# Edits to a minibinder against a DUF4391 protein

The target is a DUF4391 domain-containing protein from Selenomonadaceae.

Target sequence: MTIYEKLNLSDHARMDRVVAKKQFYESGGLSSADKKIFDHAEKMYWRYALKTENAFIQPFADEERDYPEIEVMEVVLREEKQLKRLAEIIFRSIPYPMLLFFVLGDKIQLWLGKLRKNQADSSRMTLTAMEQTEWLAEDDGFWEGLSLKRMPSTNFCALYEAWFDAVSRRHLTEVGISAQGISGEAARETMNQLQKIEQEITSLRGQMKKESQFNRKLEINTKLQKLKREKANIMEQGSGET

Starting binder sequence: MRELLRRVRDYLRDNPGDIVEMIKVARSAEVAVEANPGNPELRDYLNRLIDALFTGDEAAAERFYREVRRRA

Structure prediction before any mutation:
């Protein structure tokens, strides 16, 4: 089964169109450096367009959000370089909610991007948040968890946010924290806290290696031990829920 | 069909390379494909038009637009 079959995407929503990279160059006003990022893409496909008529899911719109449908795009990569920037360009160029799949050999990475109406021009959309998976095999159990049979189907906004939140919660389980009963927002906050702690630990370890004075090494070690305790407390919050 | 033909012509004349407008035109053409299940030649030219739009081949899009128009 393909990942698209595991998501239970209807054949009626299938498009399977090749999209030229140059379509993003002209529309986005890309710099020379940004155009070169697309050299890492071998081929781009528009795989699906989920619409009310083929998915039986209602559109959603309010003052800040517009979820008329959901696009599914696939990019076959030559190499794993500058993927965040490539994703940002694609999400900014296409003003529809989108599942963006990167394929490198037998590995797959999913990216999502939340759009909000632009404050200066409500006919334009602004990219406000992104999530991404790690590289996953095609047979990873995560894909079936995204199935339309398991996801909210009230409207396209509820569906897209559930997919977005599923990726956020996957990040917790990847570091050994239970995602049971944790919201996508709480999962993202927890991962942000862990990332900041790890960055500071790495910085302090570098400072300690360069430090020659014993008293200063002790001060750095005290800070390291405090950060390690903070990390341990966060790692235990998932185990306390069961 | 008449609305699709007008939108394609307007896109090619006024908005070539605008990905938002291209998507709208391609969607209209997909609807026309689904609306004509008994006309394989028309469906073939519509599908070729859609492919040309997505690949940015404006000369091919113009040619396939004309073929669709003749059969409309």
């Amino acid at each position: 089964m393909t990942i698209y079959e595991k998501l239970n995407l209807s054949d009626h929503a299938r498009m399977d169109r090749v999209v030229a990279k140059k379509q993003f160059y002209e529309s986005g006003g890309l710099s020379s450096a940004d155009k070169k990022i697309f050299d890492h893409a071998e081929k781009m496909y528009w795989r699906y367009a989920l619409k009310t008529e083929n998915a039986f899911i209602q559109p959603f719109a309010d003052e800040e959000r517009d979820y008329p449908e959901i696009e599914v795009m696939e990019v076959v990569l030559r190499e794993e370089k500058q993927l965040k920037r490539l994703a940002e360009i694609i999400f900014r160029s296409i003003p529809y909610p989108m599942l963006l799949f990167f394929v490198l050999g037998d590995k797959i990475q999913l990216w999502l991007g939340k759009l909000r109406k632009n404050q200066a021009d409500s006919s334009r959309m602004t990219l406000t948040a992104m999530e991404q998976t790690e590289w996953l095999a095609e047979d990873d159990g995560f894909w079936e968890g995204l199935s339309l049979k398991r996801m909210p189907s009230t409207n396209f906004c509820a569906l897209y946010e559930a997919w977005f939140d599923a990726v956020s919660r996957r990040h917790l389980t990847e570091v050994g924290i239970s995602a049971q009963g944790i919201s996508g927002e709480a999962a993202r906050e927890t991962m942000n806290q862990l990332q900041k702690i790890e960055q500071e630990i790495t910085s302090l370890r570098g400072q300690m290696k360069k430090e020659s004075q014993f008293n200063r090494k002790l001060e750095i070690n005290t800070k390291l031990q405090k950060l390690k305790r903070e990390k341990a407390n966060i790692m235990e919050q998932g185990s306390g829920e069961t | 069909m008449r609305e699709l033909l007008r939108r394609v012509r307007d896109y090619l004349r006024d908005n070539p390379g605008d990905i938002v407008e291209m998507i709208k035109v391609a969607r209209s053409a997909e609807v026309a494909v689904e609306a004509n299940p008994g006309n394989p030649e028309l469906r073939d030219y519509l599908n070729r038009l859609i492919d040309a739009l997505f690949t940015g081949d404006e000369a091919a899009a113009e040619r396939f637009y004309r073929e669709v128009r003749r059969r409309a």

All structures and all effects on binding described here are computed predictions, not measurements.

1. The first mutant has valine in place of Asp18 and aspartate in place of Glu30. All told, it is predicted to bind about as well as the template, meaning the best design so far, here the starting binder. The shorter acid at position 30 loses the salt bridge to target Arg17, while loop residue Val18 only grazes the target. Binder Tyr11 and Gly17 gain hydrogen bonds to target Gln23, which may compensate. Neither edit is kept.

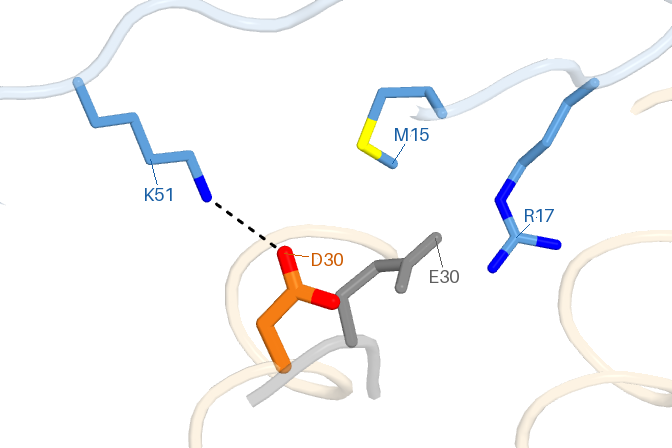
Aspartate in place of Glu30 near target Met15, Arg17 and Lys51, with the old side chain gray, the new one orange and target residues blue. These views use one predicted model apiece and draw its polar contacts as dashes; only those that persist from model to model count as bonds in the text.

2. With leucine in place of Ile19 and histidine in place of Arg27, both in helix 2, we would expect binding on par with the template's. Arg27 forms salt bridges with target Glu69 and Glu71 and a hydrogen bond with Tyr96, but lies near the like charge of target Lys51. Histidine gives up those bonds and rests against the lysine, so relief of repulsion may offset the loss in this background. The template stands.

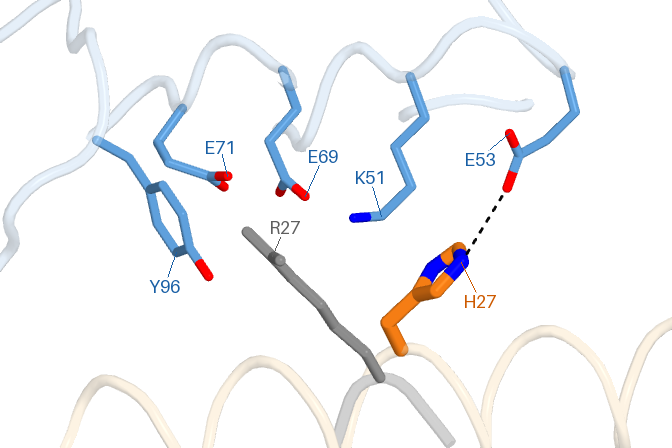
Histidine in place of Arg27, with target Lys51, Glu69, Glu71 and Tyr96.

3. The predicted effect of leucine in place of Ile19 alone is neutral. Either isomer lies against target Phe24 and Ser27, although the mutant lacks a backbone hydrogen bond to the serine. Similar nonpolar bulk seems to serve equally well, and the edit is set aside.

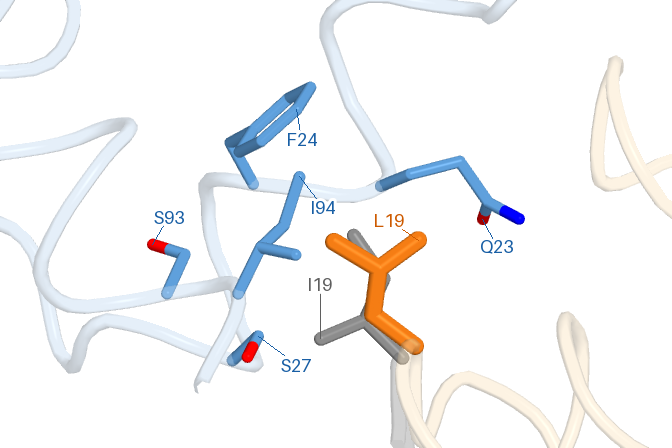
Leucine in place of Ile19, with target Phe24, Ser27 and Ser93.

4. What isoleucine in place of Val20 does in the model is leave binding much as it was. Both side chains meet target Pro95, and the extra carbon finds no new partner. Elsewhere, binder Glu30 loses its salt bridge to target Arg17, again without evident cost. Valine stays.

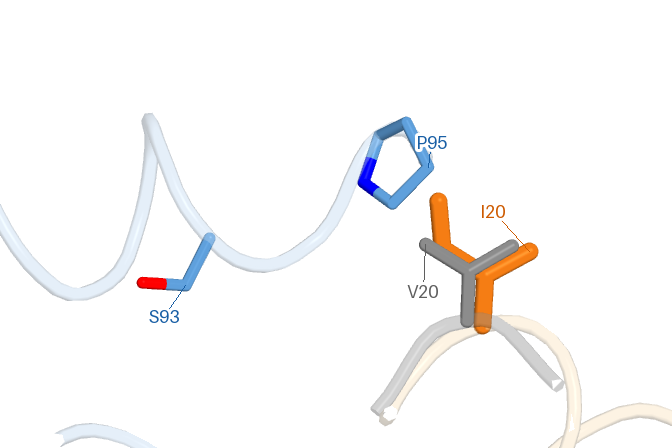
Isoleucine in place of Val20, beside target Ser93 and Pro95.

5. Helix 3 receives tyrosine in place of Phe54 and glutamate in place of Thr55. The expected effect on affinity is beneficial. Tyr54 loses touch with target Val19 but keeps the aromatic contacts with Met15, Arg17 and Trp46 and the main-chain hydrogen bond with Ala20. Glu55 settles against target Val18, which threonine only brushed. In helix 2, Ile19 now reaches target Gln23 and Ser93, and Ile23 reaches target Ile94, while Glu30 parts from target Arg17. Broader packing may explain the gain, though neither edit can be credited alone. This mutant becomes the template.

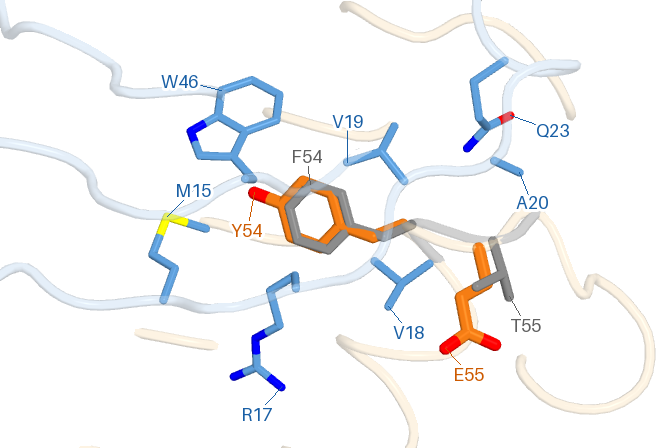
Tyrosine in place of Phe54 and glutamate in place of Thr55, with target Met15, Arg17, Val18 and Trp46.

6. In this model, asparagine in place of Asp51 appears to leave the binder no better or worse at binding. A salt bridge to target Arg17 becomes a hydrogen bond, suggesting that a neutral polar partner of the same size suffices. Aspartate is retained.

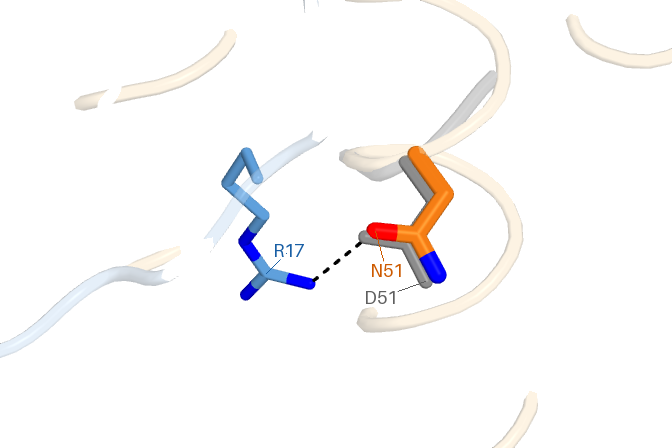
Asparagine in place of Asp51, beside target Arg17.

7. All told, the mutant with tyrosine in place of Ile50 is predicted to bind far more weakly. Ile50 lies against target Arg17, which binder residues 47, 51 and 54 also contact, so there may be no room for a large ring. The mutant cannot be placed reliably on the target, leaving that explanation unconfirmed, and it is dropped.

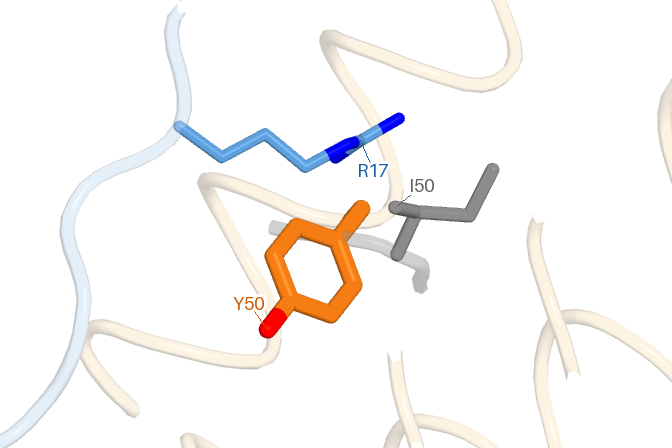
Tyrosine in place of Ile50, beside target Arg17.

8. For glutamine in place of Arg27 with tyrosine in place of Asn47, we would expect much weaker binding than the template's. Glutamine cannot reproduce the salt bridges to target Glu69 and Glu71, and tyrosine may be too large to preserve asparagine's hydrogen bond to target Arg17. No dependable complex emerges, and either edit could be responsible. Both are discarded.

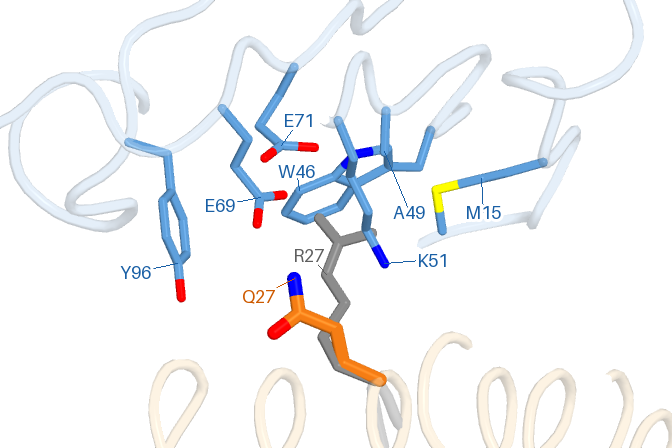
Glutamine in place of Arg27, with the mutant laid onto the earlier design's pose near target Lys51, Glu69 and Glu71.

9. The computed effect of leucine in place of both Ile19 and Tyr65, judged against the template, is an improvement. Leu19 keeps target Phe24 and Ser93 but loses Gln23, Ser27 and Ile94, and a salt bridge from binder Glu30 to target Lys51 disappears. Position 65, in helix 4, has no lasting contact with the target before or after. The contacts do not explain the gain. Since Leu19 alone was neutral in an earlier background, an indirect effect of Leu65 is possible but unproven. Both edits enter the template.

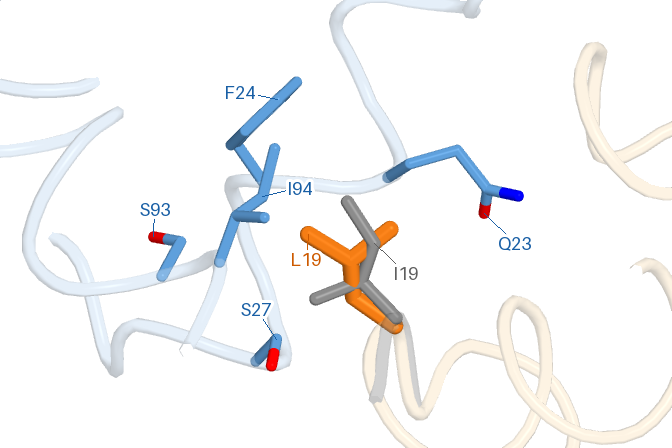
Leucine in place of Ile19, with target Gln23, Phe24, Ser27, Ser93 and Ile94.

10. What alanine in place of Gly56 does is boost predicted binding. Glycine, in the loop after helix 3, offers target Lys22 a backbone hydrogen bond. Alanine instead nestles against target Lys22 and Gln23, and binder Leu19 also gains contact with that glutamine. The methyl group plausibly fills a small gap and may steady the loop. The edit is carried forward.

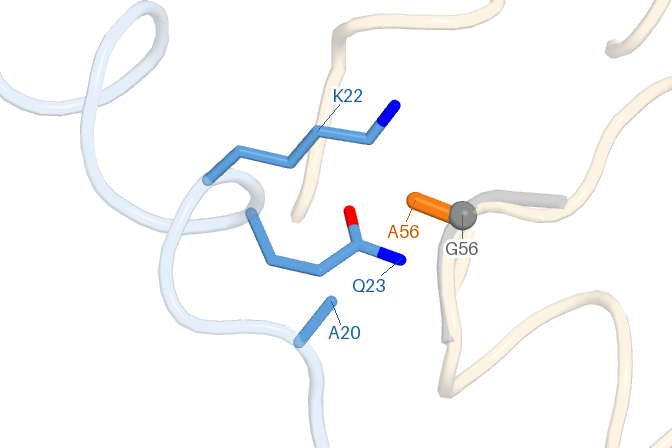
Alanine in place of Gly56, with target Ala20, Lys22 and Gln23.

11. With leucine in place of Arg27, the expected effect on affinity is strongly detrimental. The template's arginine lies along target Lys51 and pairs with Glu69 and Glu71. A hydrocarbon would presumably leave those carboxylates without their partner, although the mutant's position is too uncertain to show this. Arginine stays.

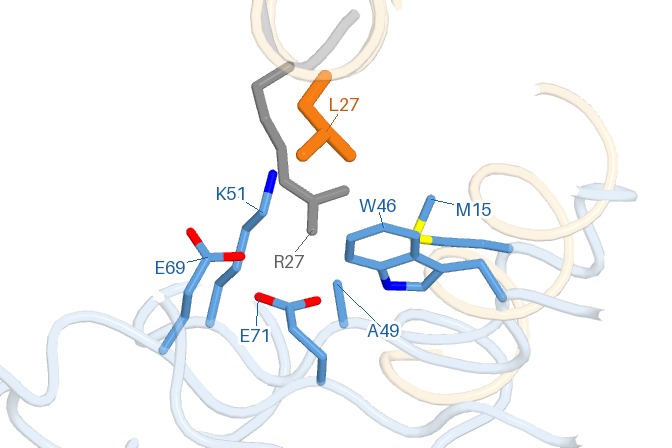
Leucine in place of Arg27, with target Lys51, Glu69 and Glu71.

12. In this model, histidine in place of Arg27 with alanine in place of Ser28 appears to leave the binder much worse at binding. His27 touches and hydrogen-bonds to target Lys51, but the salt bridges to target Glu69 and Glu71 are gone. Neither residue at position 28 holds a target contact. Histidine was tolerated in mutant 2, so either the bridges matter more in this template or Ala28 carries its own cost. The template is unchanged.

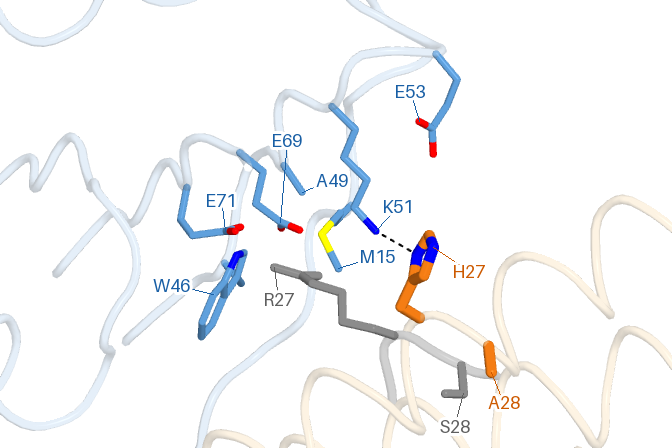
Histidine in place of Arg27 and alanine in place of Ser28, with target Lys51, Glu69 and Glu71.

13. All told, the mutant with histidine in place of Arg27 and leucine in place of Glu55 is predicted to bind more weakly. Leu55 preserves the contact with target Val18, while His27 replaces arginine's salt bridges with a hydrogen bond to target Glu69. That bond may be why the loss is smaller than in mutant 12, but the accompanying edits also differ. Neither edit is adopted.

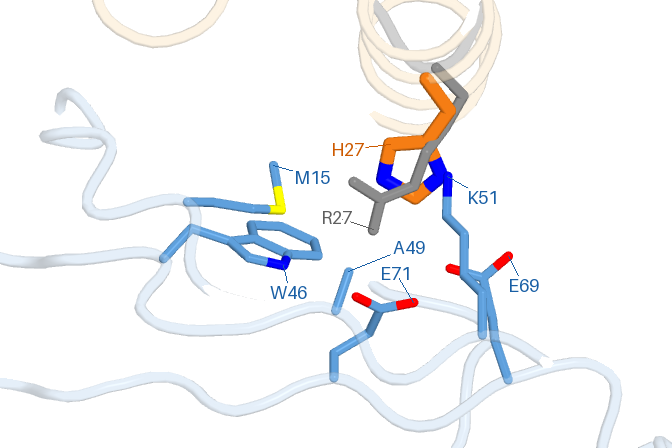
Histidine in place of Arg27, with target Trp46, Lys51, Glu69 and Glu71.

14. For tryptophan in place of Tyr54, we would expect binding far below the template's. Tyrosine fits among target Met15, Arg17 and Trp46, with backbone hydrogen bonds to Ala20 and Gln23. A site that accepts phenylalanine and tyrosine may be too tight for an indole, though there is no trustworthy bound structure to inspect. Tyrosine remains.

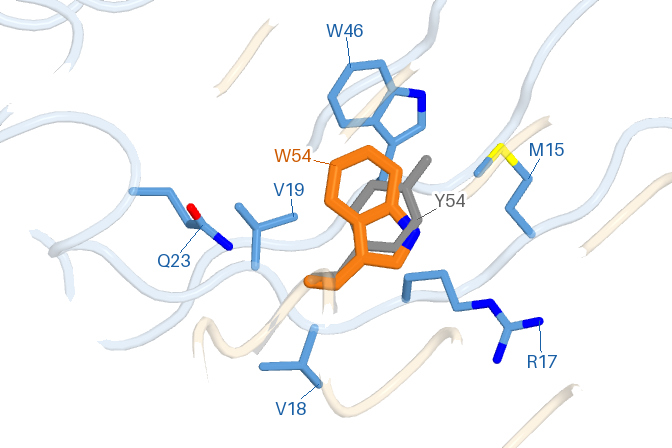
Tryptophan in place of Tyr54, with target Met15, Arg17, Gln23 and Trp46.

15. The effect of isoleucine in place of Arg27 on modelled binding is a large reduction. As with leucine, the binder finds no well-defined position on the target. The likely reason is again that a nonpolar side chain cannot answer the charges of target Glu69 and Glu71. The edit is rejected.

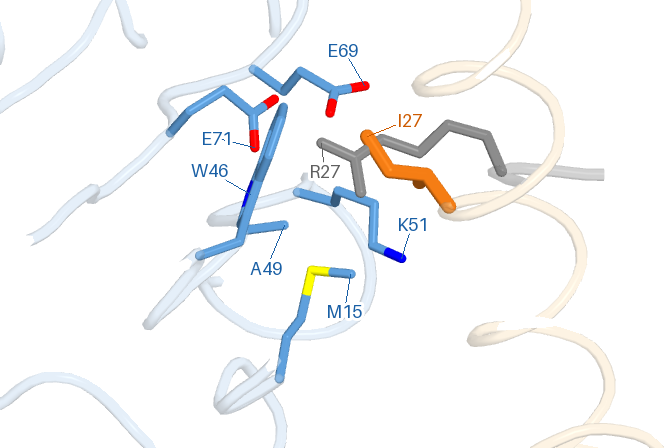
Isoleucine in place of Arg27, with target Lys51, Glu69 and Glu71.

16. This mutant has histidine in place of Asp51 and lysine in place of Glu55. The predicted effect on affinity is severely detrimental. His51 lets go of target Arg17, which both aspartate and asparagine engage, and Lys55 only skims target Val18 and Ala20. Making this helix more positive near an arginine may add to the cost, but the edits cannot be weighed separately. The template keeps its acids.

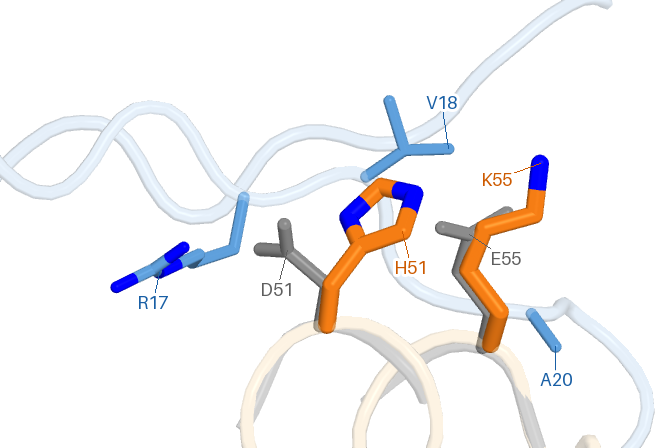
Histidine in place of Asp51 and lysine in place of Glu55, with target Arg17, Val18 and Ala20.

17. In this model, lysine in place of Met22 with valine in place of Ile23 appears to make binding far worse. Ile23 sits against target Trp46 and Ile94, whereas Met22 scarcely reaches target Gln23. Valine may underfill the hydrophobic patch, or lysine's charge may disturb the binder's own packing. With no credible complex, the cause stays open, and neither edit is kept.

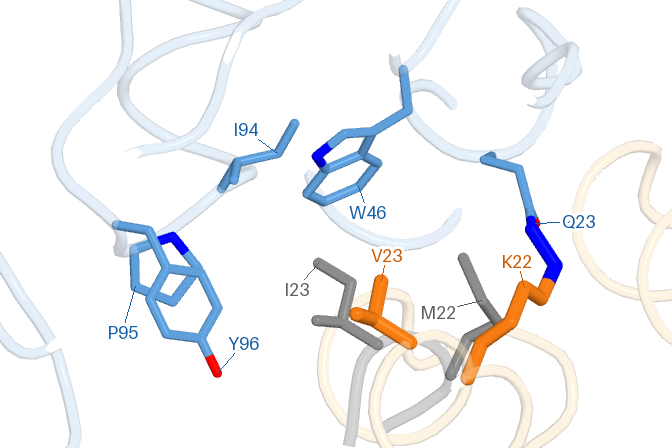
Lysine in place of Met22 and valine in place of Ile23, with target Gln23, Trp46 and Ile94.

The best design overall is mutant 10, which carries Leu19, Tyr54, Glu55, Ala56 and Leu65. Its interface is modelled with confidence, and it is predicted to bind far better than the starting binder.

Final binder sequence: MRELLRRVRDYLRDNPGDLVEMIKVARSAEVAVEANPGNPELRDYLNRLIDALYEADEAAAERFLREVRRRA

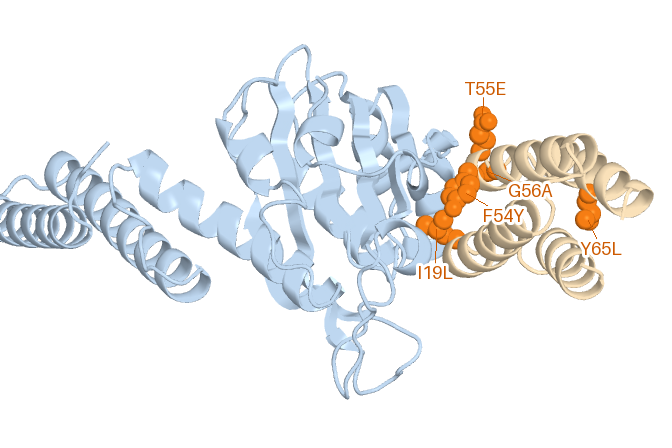
The whole final complex, with the target pale blue, the binder pale orange and side chains that differ from the start as orange spheres.

The predictions favor a binder that meets this target through helices 2 and 3. On helix 2, they favor aliphatic side chains at position 19 for target Phe24 and Ser93, at 20 for Pro95, and at 23 for Trp46 and Ile94. Arginine at 27 best suits target Glu69 and Glu71. Leucine and isoleucine there are to be avoided, and histidine is tolerated only in the early background.

On helix 3, the favored design surrounds target Arg17 with Asn47, Ile50 and either aspartate or asparagine at 51. It sets a single aromatic ring at 54 against target Met15 and Trp46, Glu55 against target Val18, and the loop's Ala56 against target Lys22 and Gln23. Tyr54 with Glu55, and Leu19 with Leu65, are supported as gains only in pairs. The predictions disfavor the extra bulk of tyrosine at 50 or tryptophan at 54, along with the combinations of Gln27 with Tyr47, His51 with Lys55, and Lys22 with Val23.